Client: The target is peptide deformylase from the Microgenomates group: MTRIIEEMKKTLIDTTDPKGVGLAAPQVGKPLRIFIAKPTDNSKIMVFINPEIIERSSDLDYVRRPKKSNKASKKLEGCLSLPTIWGPVLRVQSLTLSFLDEKGIKHTKAFKNFMATIIQHEIDHLDGVLFSKRVLEQKGILYKSHKNTKGEDEFEKIEV

The starting nanobody is: QVQLQESGGGLVQPGGSLRLSCAASGSISTDYIRGWYRQVPGKERELVATIPSNGATAFADSARGRFTISRGNAKNTVYLQMNNLKPEDTAVYYCWSFDLSDPWGETWGQGTQVTVSS

Modelled complex:
């Protein structure tokens, strides 16, 4: 258990361009209901074991990234399992989560905005659902990114 | 760069209707999501409705069933039809445009006040 969590932390920290903000155990081949989150560069990695959403708000929005977020990806989700793929997903913007922390202590906490989006995204991974499926269910647009000659991200519409 | 201008706000009684318009000008992409957000003083902007260039519309729970969002033809105008208005719908309504293929990405209008009061 602890070894797997430390490997997941290393995998998440080692991501670059873009840096990952979450990782679920299935993404590293472990059929465990565990995900980790690092919403900003200065955040400590949070560990969520056996997470269960027990309450959801009714308000929907695309991802609400912190002000430090790249403007080009401000409203789009991405995923380490689908490199260069981006898309908008409407999700509830606050929720209450029951989970165990890394020390096995149970918590029931409210999460808002970016953390609410991360939590829903990662729980989808635990349920075998990729964000791209959510985009297509909502009839949104998927984009593929690449670097231009100036090293900046550019985005092309995929499908339609 | 696209520019957005809202119109159609105003004062209306509970149960009434308003139609907001958002006219787009400047460099307008064909691959975009348009929408409406609203803001009550002291709170963050919240999504009301969106309309992708070729997809199904989406609505906040508070708007679903009462509001509709549509696009005008070649005039690049997006409309928000608001029916059965309630006092809690009182807010500044902002038109919003998003297209990541466009280097500008996200654009906001200046806002139009909607007041629902008895």
């Amino acid at each position: 258990m602890t070894r797997i969590i430390e490997e997941m932390k290393k995998t998440l920290i080692d991501t670059t361009d873009p840096k990952g903000v979450g990782l679920a155990a299935p993404q590293v081949g472990k059929p465990l209901r565990i995900f980790i989150a690092k919403p900003t560069d200065n955040s400590k990695i949070m560990v969520f074991i056996n997470p269960e959403i027990i309450e959801r708000s009714s308000d929907l929005d695309y991802v609400r990234r912190p002000k430090k977020s790249n403007k080009a990806s401000k409203k789009l989700e991405g995923c380490l399992s689908l490199p260069t793929i981006w898309g908008p997903v409407l999700r509830v913007q606050s929720l209450t989560l029951s989970f165990l922390d890394e020390k096995g202590i149970k918590h029931t906490k409210a999460f808002k905005n970016f953390m609410a989006t991360i939590i829903q995204h990662e729980i989808d991974h635990l349920d075998g659902v990729l964000f791209s499926k959510r985009v297509l269910e909502q009839k949104g647009i998927l984009y593929k990114s690449h670097k231009n000659t100036k090293g900046e991200d550019e985005f092309e519409k995929i499908e339609v | 760069q696209v520019q957005l201008q809202e119109s159609g706000g105003g004062l209306v009684q509970p149960g009434g209707s308003l139609r907001l318009s958002c006219a787009a000008s400047g460099s307008i992409s064909t691959d975009y999501i348009r929408g409406w957000y609203r803001q009550v003083p002291g709170k963050e902007r919240e999504l009301v409705a969106t309309i992708p260039s070729n997809g199904a519309t989406a609505f906040a729970d508070s708007a679903r069933g009462r509001f509709t969002i549509s696009r005008g033809n070649a005039k690049n105008t997006v409309y928000l039809q608001m029916n059965n208005l309630k006092p809690e719908d009182t807010a500044v309504y902002y038109c919003w445009s998003f297209d990541l293929s466009d280097p500008w990405g996200e654009t906001w209008g200046q806002g139009t006040q909607v007041t629902v009061s008895s």

Where do they meet?

Consultant: Everything I describe, structures and binding outcomes alike, is computed rather than measured. Numbering runs sequentially along each chain, without an antibody scheme, and residues are the binder's unless I call them the target's. CDR3 lies against target K74, K75, L76, Y143 and F155. Framework Y37 and CDR2's T50 hydrogen-bond to target D61 and Y62 respectively, while CDR1 touches target P88 and K157.

Client: The first trial is W96L/F98Y, in CDR3. What happens?

Consultant: It ranks far lower than the start, our baseline. W96 packs against target Y62 and K75, and F98 against target K75 and L76, but the variant has no reliable pose. Shrinking one ring system to leucine or adding a hydroxyl to the other could spoil that packing.

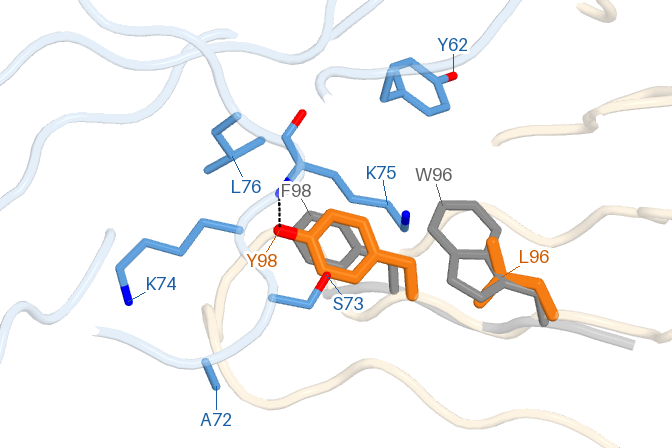
W96L/F98Y near target Y62, K75 and L76, with old side chains gray, new ones orange and target residues blue. These views use one predicted model apiece and draw its polar contacts as dashes; the description keeps to bonds found in a majority of the models.

Client: What about D31E/G55I, in CDR1 and CDR2?

Consultant: Predicted affinity is lower. In the baseline, D31 rests against target K157 and G55 has no stable contact. The variant's placement is uncertain, so contacts cannot show whether the longer acid or the loss of flexible glycine matters.

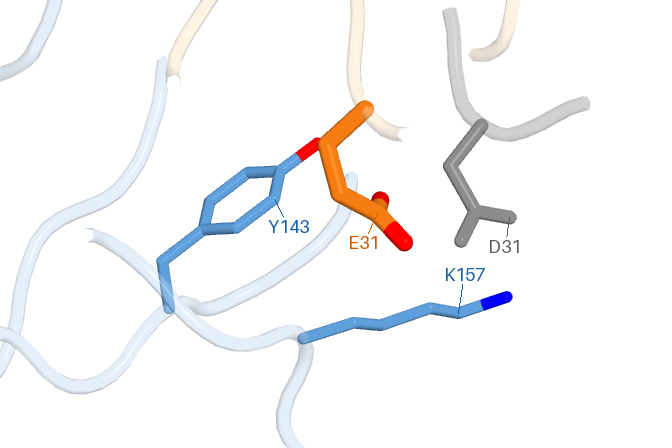
D31E beside target Y143 and K157.

Client: And A58R/D99S, in CDR2 and CDR3?

Consultant: That ranks far lower. A58 only grazes target L90, and D99 has no lasting target partner. Arginine may be too bulky there, or D99 may support its loop, but there is no dependable pose to check.

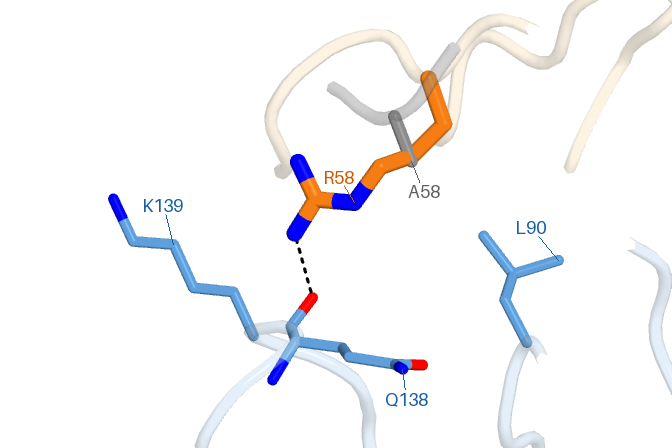
A58R with target L90, Q138 and K139.

Client: Next is A56Y/L100P, in the same loops.

Consultant: Predicted affinity is higher, and this becomes the baseline. Y56 packs against target K139, as alanine does. P100 keeps target Y143 but gives up target A72, L76 and F155, while P103 gains a backbone hydrogen bond with target K74 and packing on target F155. Proline may usefully reshape CDR3, though neither substitution is tested alone.

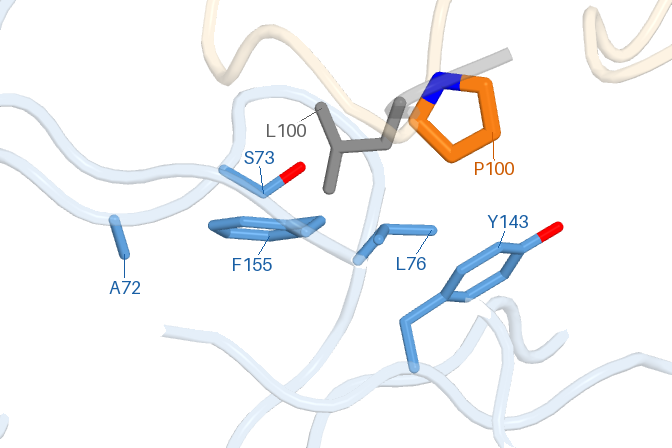
L100P among target A72, L76, Y143 and F155.

Client: How does P100R/P103A fare in CDR3?

Consultant: It ranks far lower. It replaces the prolines that meet target Y143, K74 and F155, and no convincing pose emerges. Losing their rigidity, or introducing a long charged chain, could explain that.

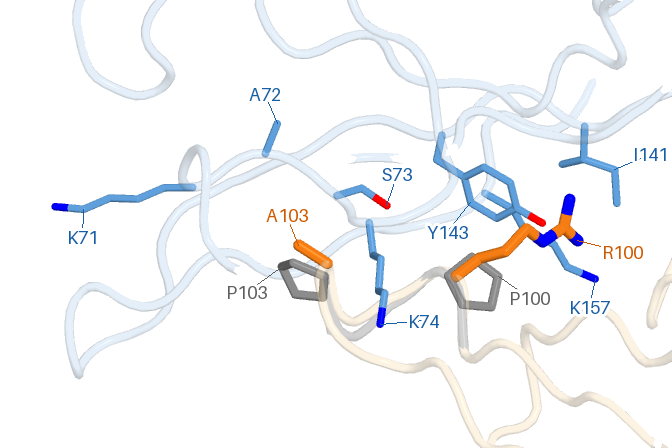
P100R/P103A laid onto the earlier pose, near target K74 and Y143.

Client: And S101N/E106D, also in CDR3?

Consultant: This pair ranks higher and is carried forward. Where serine only brushes target E154 and F155, N101 packs on target F155 and hydrogen-bonds to its backbone, plausibly through the amide's longer reach. D106 keeps the salt bridge to target K74 but loses that to target K75. D31 gains target Y143 and P100 gains target F155, while P103 releases target K74 and F155. Either substitution could be responsible.

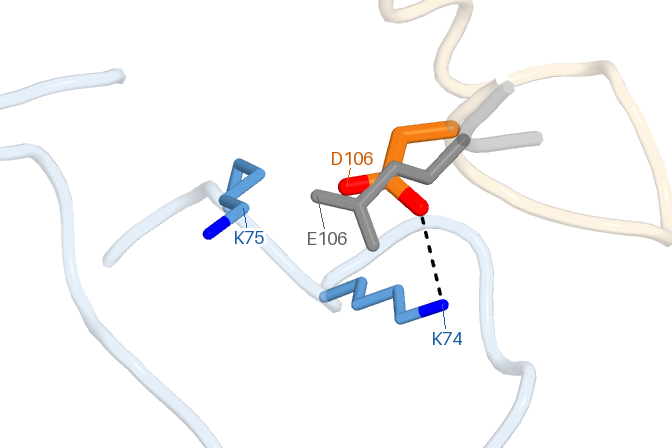
E106D beside target K74 and K75.

Client: What does P100F/N101K do?

Consultant: Predicted affinity is lower. F100 keeps target Y143 and trades target F155 for L76, while K101 loses asparagine's hold on target F155. T50 also leaves target Y62. New packing elsewhere, including W104 on target D153, apparently cannot make up for the missing hydrogen bonds.

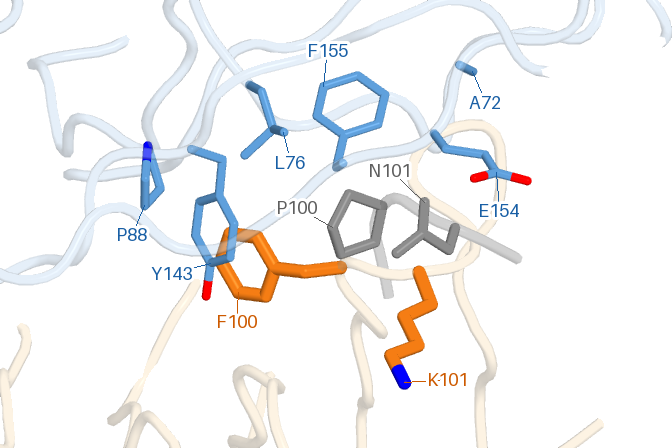
P100F/N101K with target L76, Y143 and F155.

Client: What of S53M/N54Y, in CDR2?

Consultant: It ranks lower. Position 53 is marginal either way, but N54 hydrogen-bonds to the backbone of target K139 and packs on target I141, and tyrosine does neither. A compact amide probably fits this target loop better.

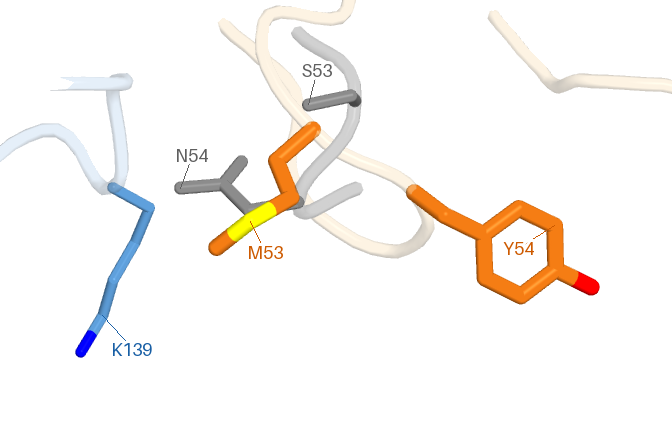
S53M/N54Y near target K139, with the old binder laid onto the new pose.

Client: Then F98Y/P103M, in CDR3?

Consultant: Predicted affinity is far lower. Y98 gains a hydrogen bond to the backbone of target K75, but M103 loses proline's backbone hydrogen bond to target N70. Packing also disappears between W96 and target K75, D31 and target Y143, and P100 and target F155. The wider losses seem to outweigh the new bond.

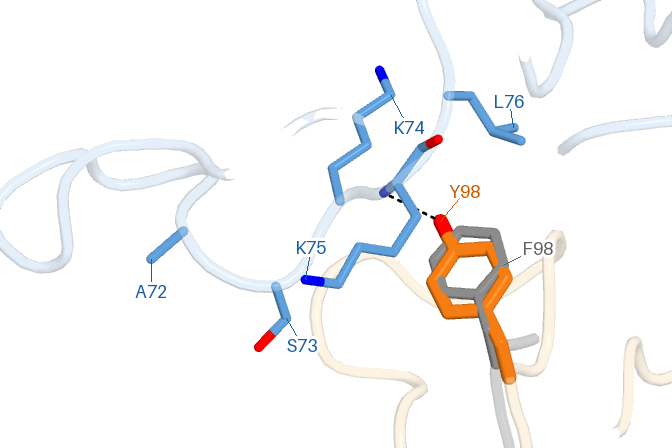
F98Y against target K74, K75 and L76.

Client: How about Y56H/F98P?

Consultant: It ranks far lower. The baseline sets Y56 against target K139 and F98 against target A72, K75 and L76, whereas the variant cannot be placed reliably. Proline removes an aromatic surface and constrains the backbone, though the smaller, more polar histidine may contribute.

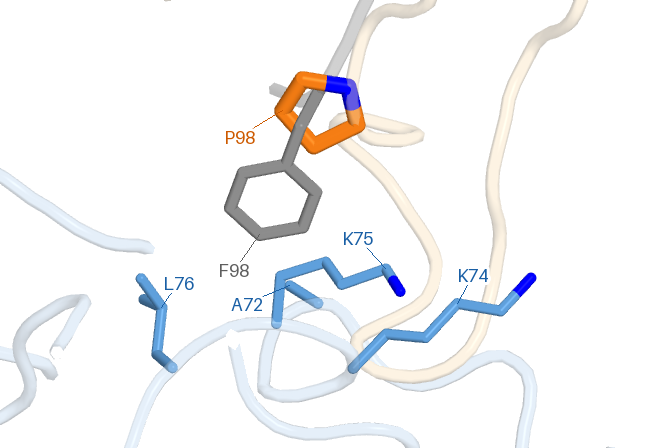
F98P laid onto the earlier pose, by target A72, K75 and L76.

Client: And Y56G/P100L?

Consultant: Predicted affinity is much lower, with no trustworthy pose. Glycine removes the side chain lying on target K139, and leucine replaces the proline on target Y143 and F155. The starting design accommodates L100, so added flexibility in both loops seems likelier than a simple clash.

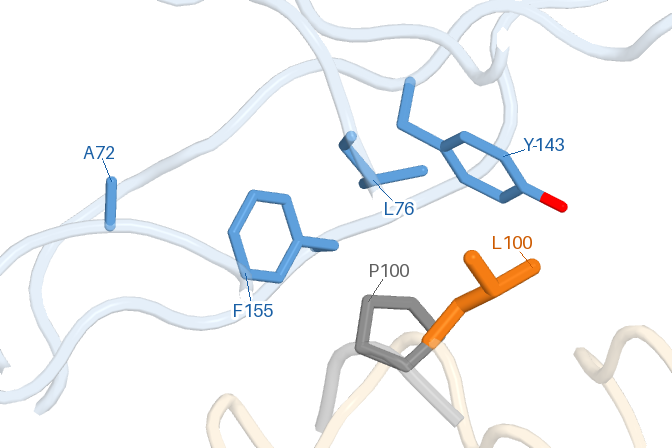
P100L near target L76, Y143 and F155.

Client: What happens with T50W/Y56D, both in CDR2?

Consultant: The design ranks far lower, and its placement is unresolved. Tryptophan lacks the hydroxyl that threonine offers target Y62 and may crowd it. Aspartate could in principle pair with target K139, but sacrifices tyrosine's broad packing face.

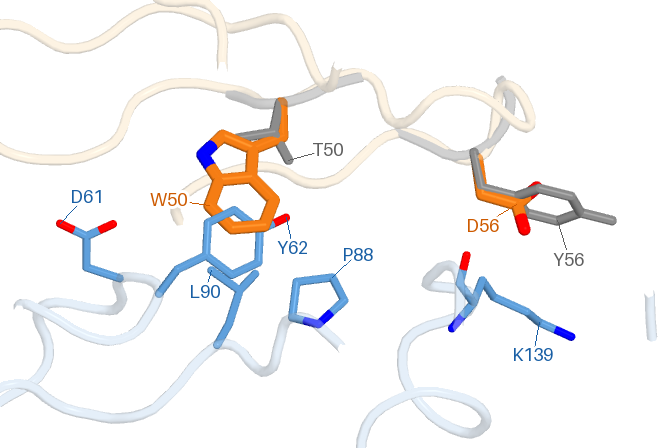
T50W/Y56D laid onto the earlier pose, with target Y62 and K139.

Client: And Y56K/N101S?

Consultant: Predicted affinity is far lower, again without a clear pose. Lysine puts a positive charge beside target K139, and serine probably forfeits the hydrogen bond to target F155's backbone. Both could hurt.

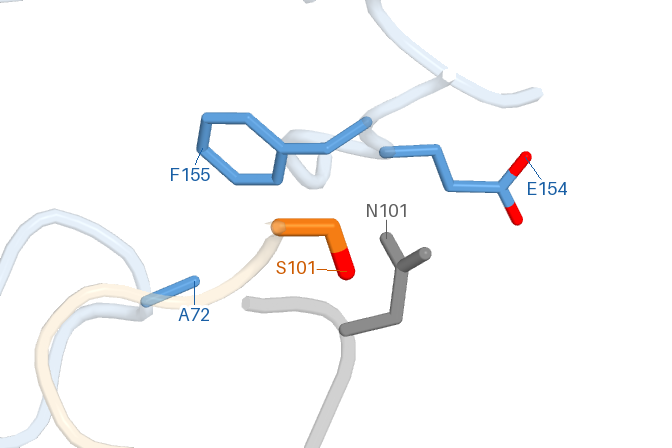
N101S laid onto the earlier pose, beside target E154 and F155.

Client: What about T50W/Y56F?

Consultant: It ranks far lower and finds no settled pose. Phenylalanine preserves a ring for target K139, so suspicion falls on tryptophan's bulk at target Y62, although T50W is never tested alone.

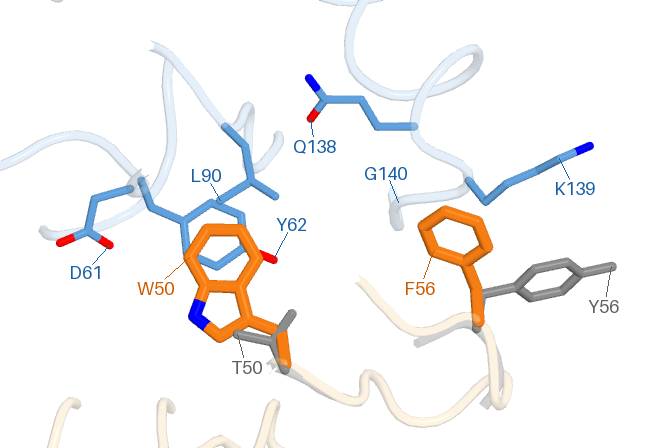
T50W/Y56F laid onto the earlier pose, near target D61, Y62 and K139.

Client: And Y56F/P100F?

Consultant: Predicted affinity is much lower. F56 still lies on target K139, and F100 meets target L76, P88 and Y143, but positions 100 and 101 both lose target F155. Both trials containing P100F lose that backbone hydrogen bond, suggesting the ring displaces the loop. Tyrosine's missing hydroxyl may matter too.

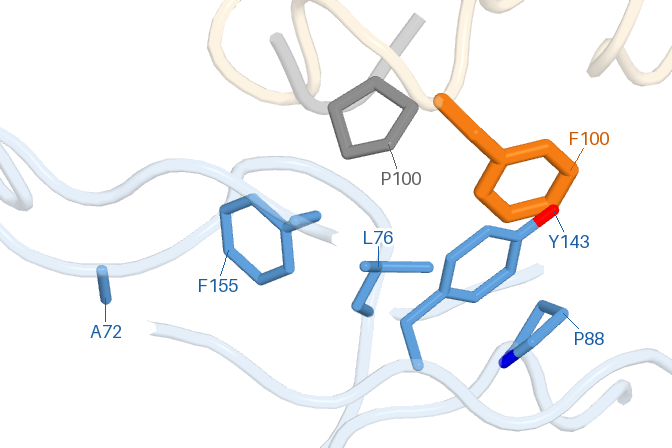
P100F among target L76, P88, Y143 and F155.

Client: How does D31L/A58N do, in CDR1 and CDR2?

Consultant: It ranks higher and becomes the baseline. L31 keeps the packing on target Y143, adds a hydrogen bond to it through its own backbone, and reaches target K157. N58 packs against target L90, which alanine only skims. Leucine plausibly suits the aromatic ring and lysine's hydrocarbon stem, while asparagine may fill a gap, but their shares cannot be separated.

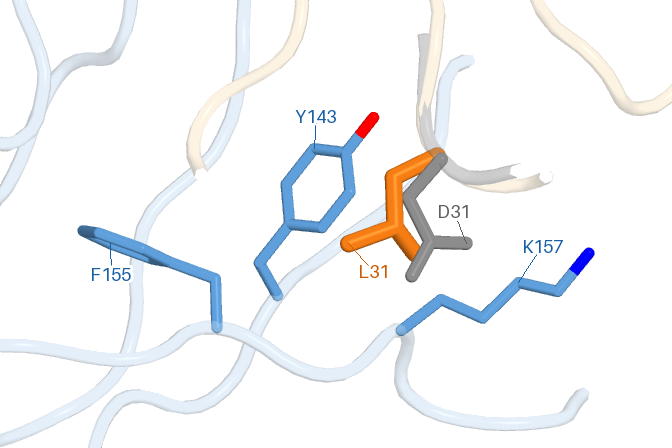
D31L with target Y143, F155 and K157.

Client: What does T50S/N54D give, in CDR2?

Consultant: Far lower predicted affinity. S50 retains the hydrogen bond and packing with target Y62, but D54 loses target K139 and I141. Aspartate cannot donate a hydrogen bond as asparagine's amide does, which may explain this. S53 picks up target K139's backbone, yet L31 loses its packing on target Y143, and P52 on target I141.

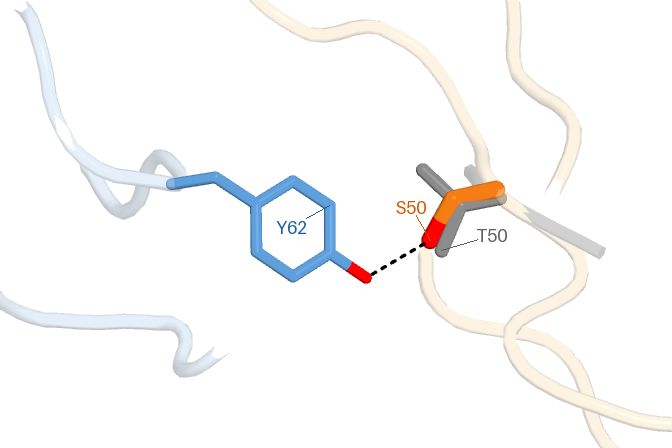
T50S beside target Y62.

Client: And S53F/W104S, in CDR2 and CDR3?

Consultant: That ranks lower. Position 53 still only grazes target I141 and K157, and position 104 keeps its backbone hydrogen bond to target K74. N54 loses packing on target I141 while L47 gains target L60, so the contacts offer no clear explanation.

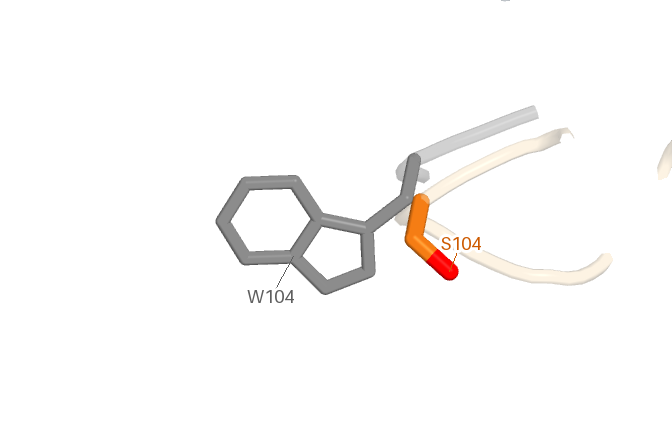
W104S, with no target residue close enough to be drawn.

Client: Which design is best overall?

Consultant: The one carrying D31L/A56Y/A58N/L100P/S101N/E106D, which ranks far higher than the start and has a confidently predicted interface: QVQLQESGGGLVQPGGSLRLSCAASGSISTLYIRGWYRQVPGKERELVATIPSNGYTNFADSARGRFTISRGNAKNTVYLQMNNLKPEDTAVYYCWSFDPNDPWGDTWGQGTQVTVSS

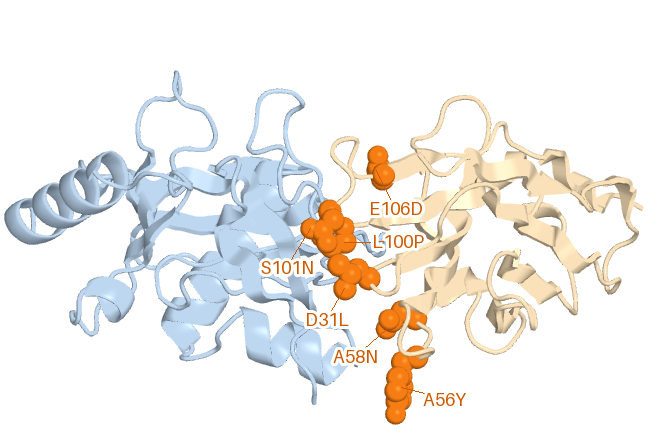
The final complex, target pale blue and binder pale orange, with side chains that differ from the start as orange spheres.

Client: So what does this target want from a binder?

Consultant: Since substitutions come in pairs, individual preferences are inferences. In CDR3, the predictions favor aromatic W96 and F98 against target Y62, K75 and L76, and a compact, rigid P100 on target Y143 and F155. They favor asparagines at 54 and 101, hydrogen-bonding to the target backbone at K139 and F155. Around these, they favor leucine at 31 for target Y143 and K157, tyrosine at 56 for target K139, and a modest side chain such as asparagine at 58 for target L90. Y37 and the small, polar T50 hold target D61 and Y62, and framework E44 forms a salt bridge with target R64.

The predictions argue against great bulk at 50, large side chains at 100, tyrosine or proline at 98, charge at 56, and giving up the amides at 54 and 101.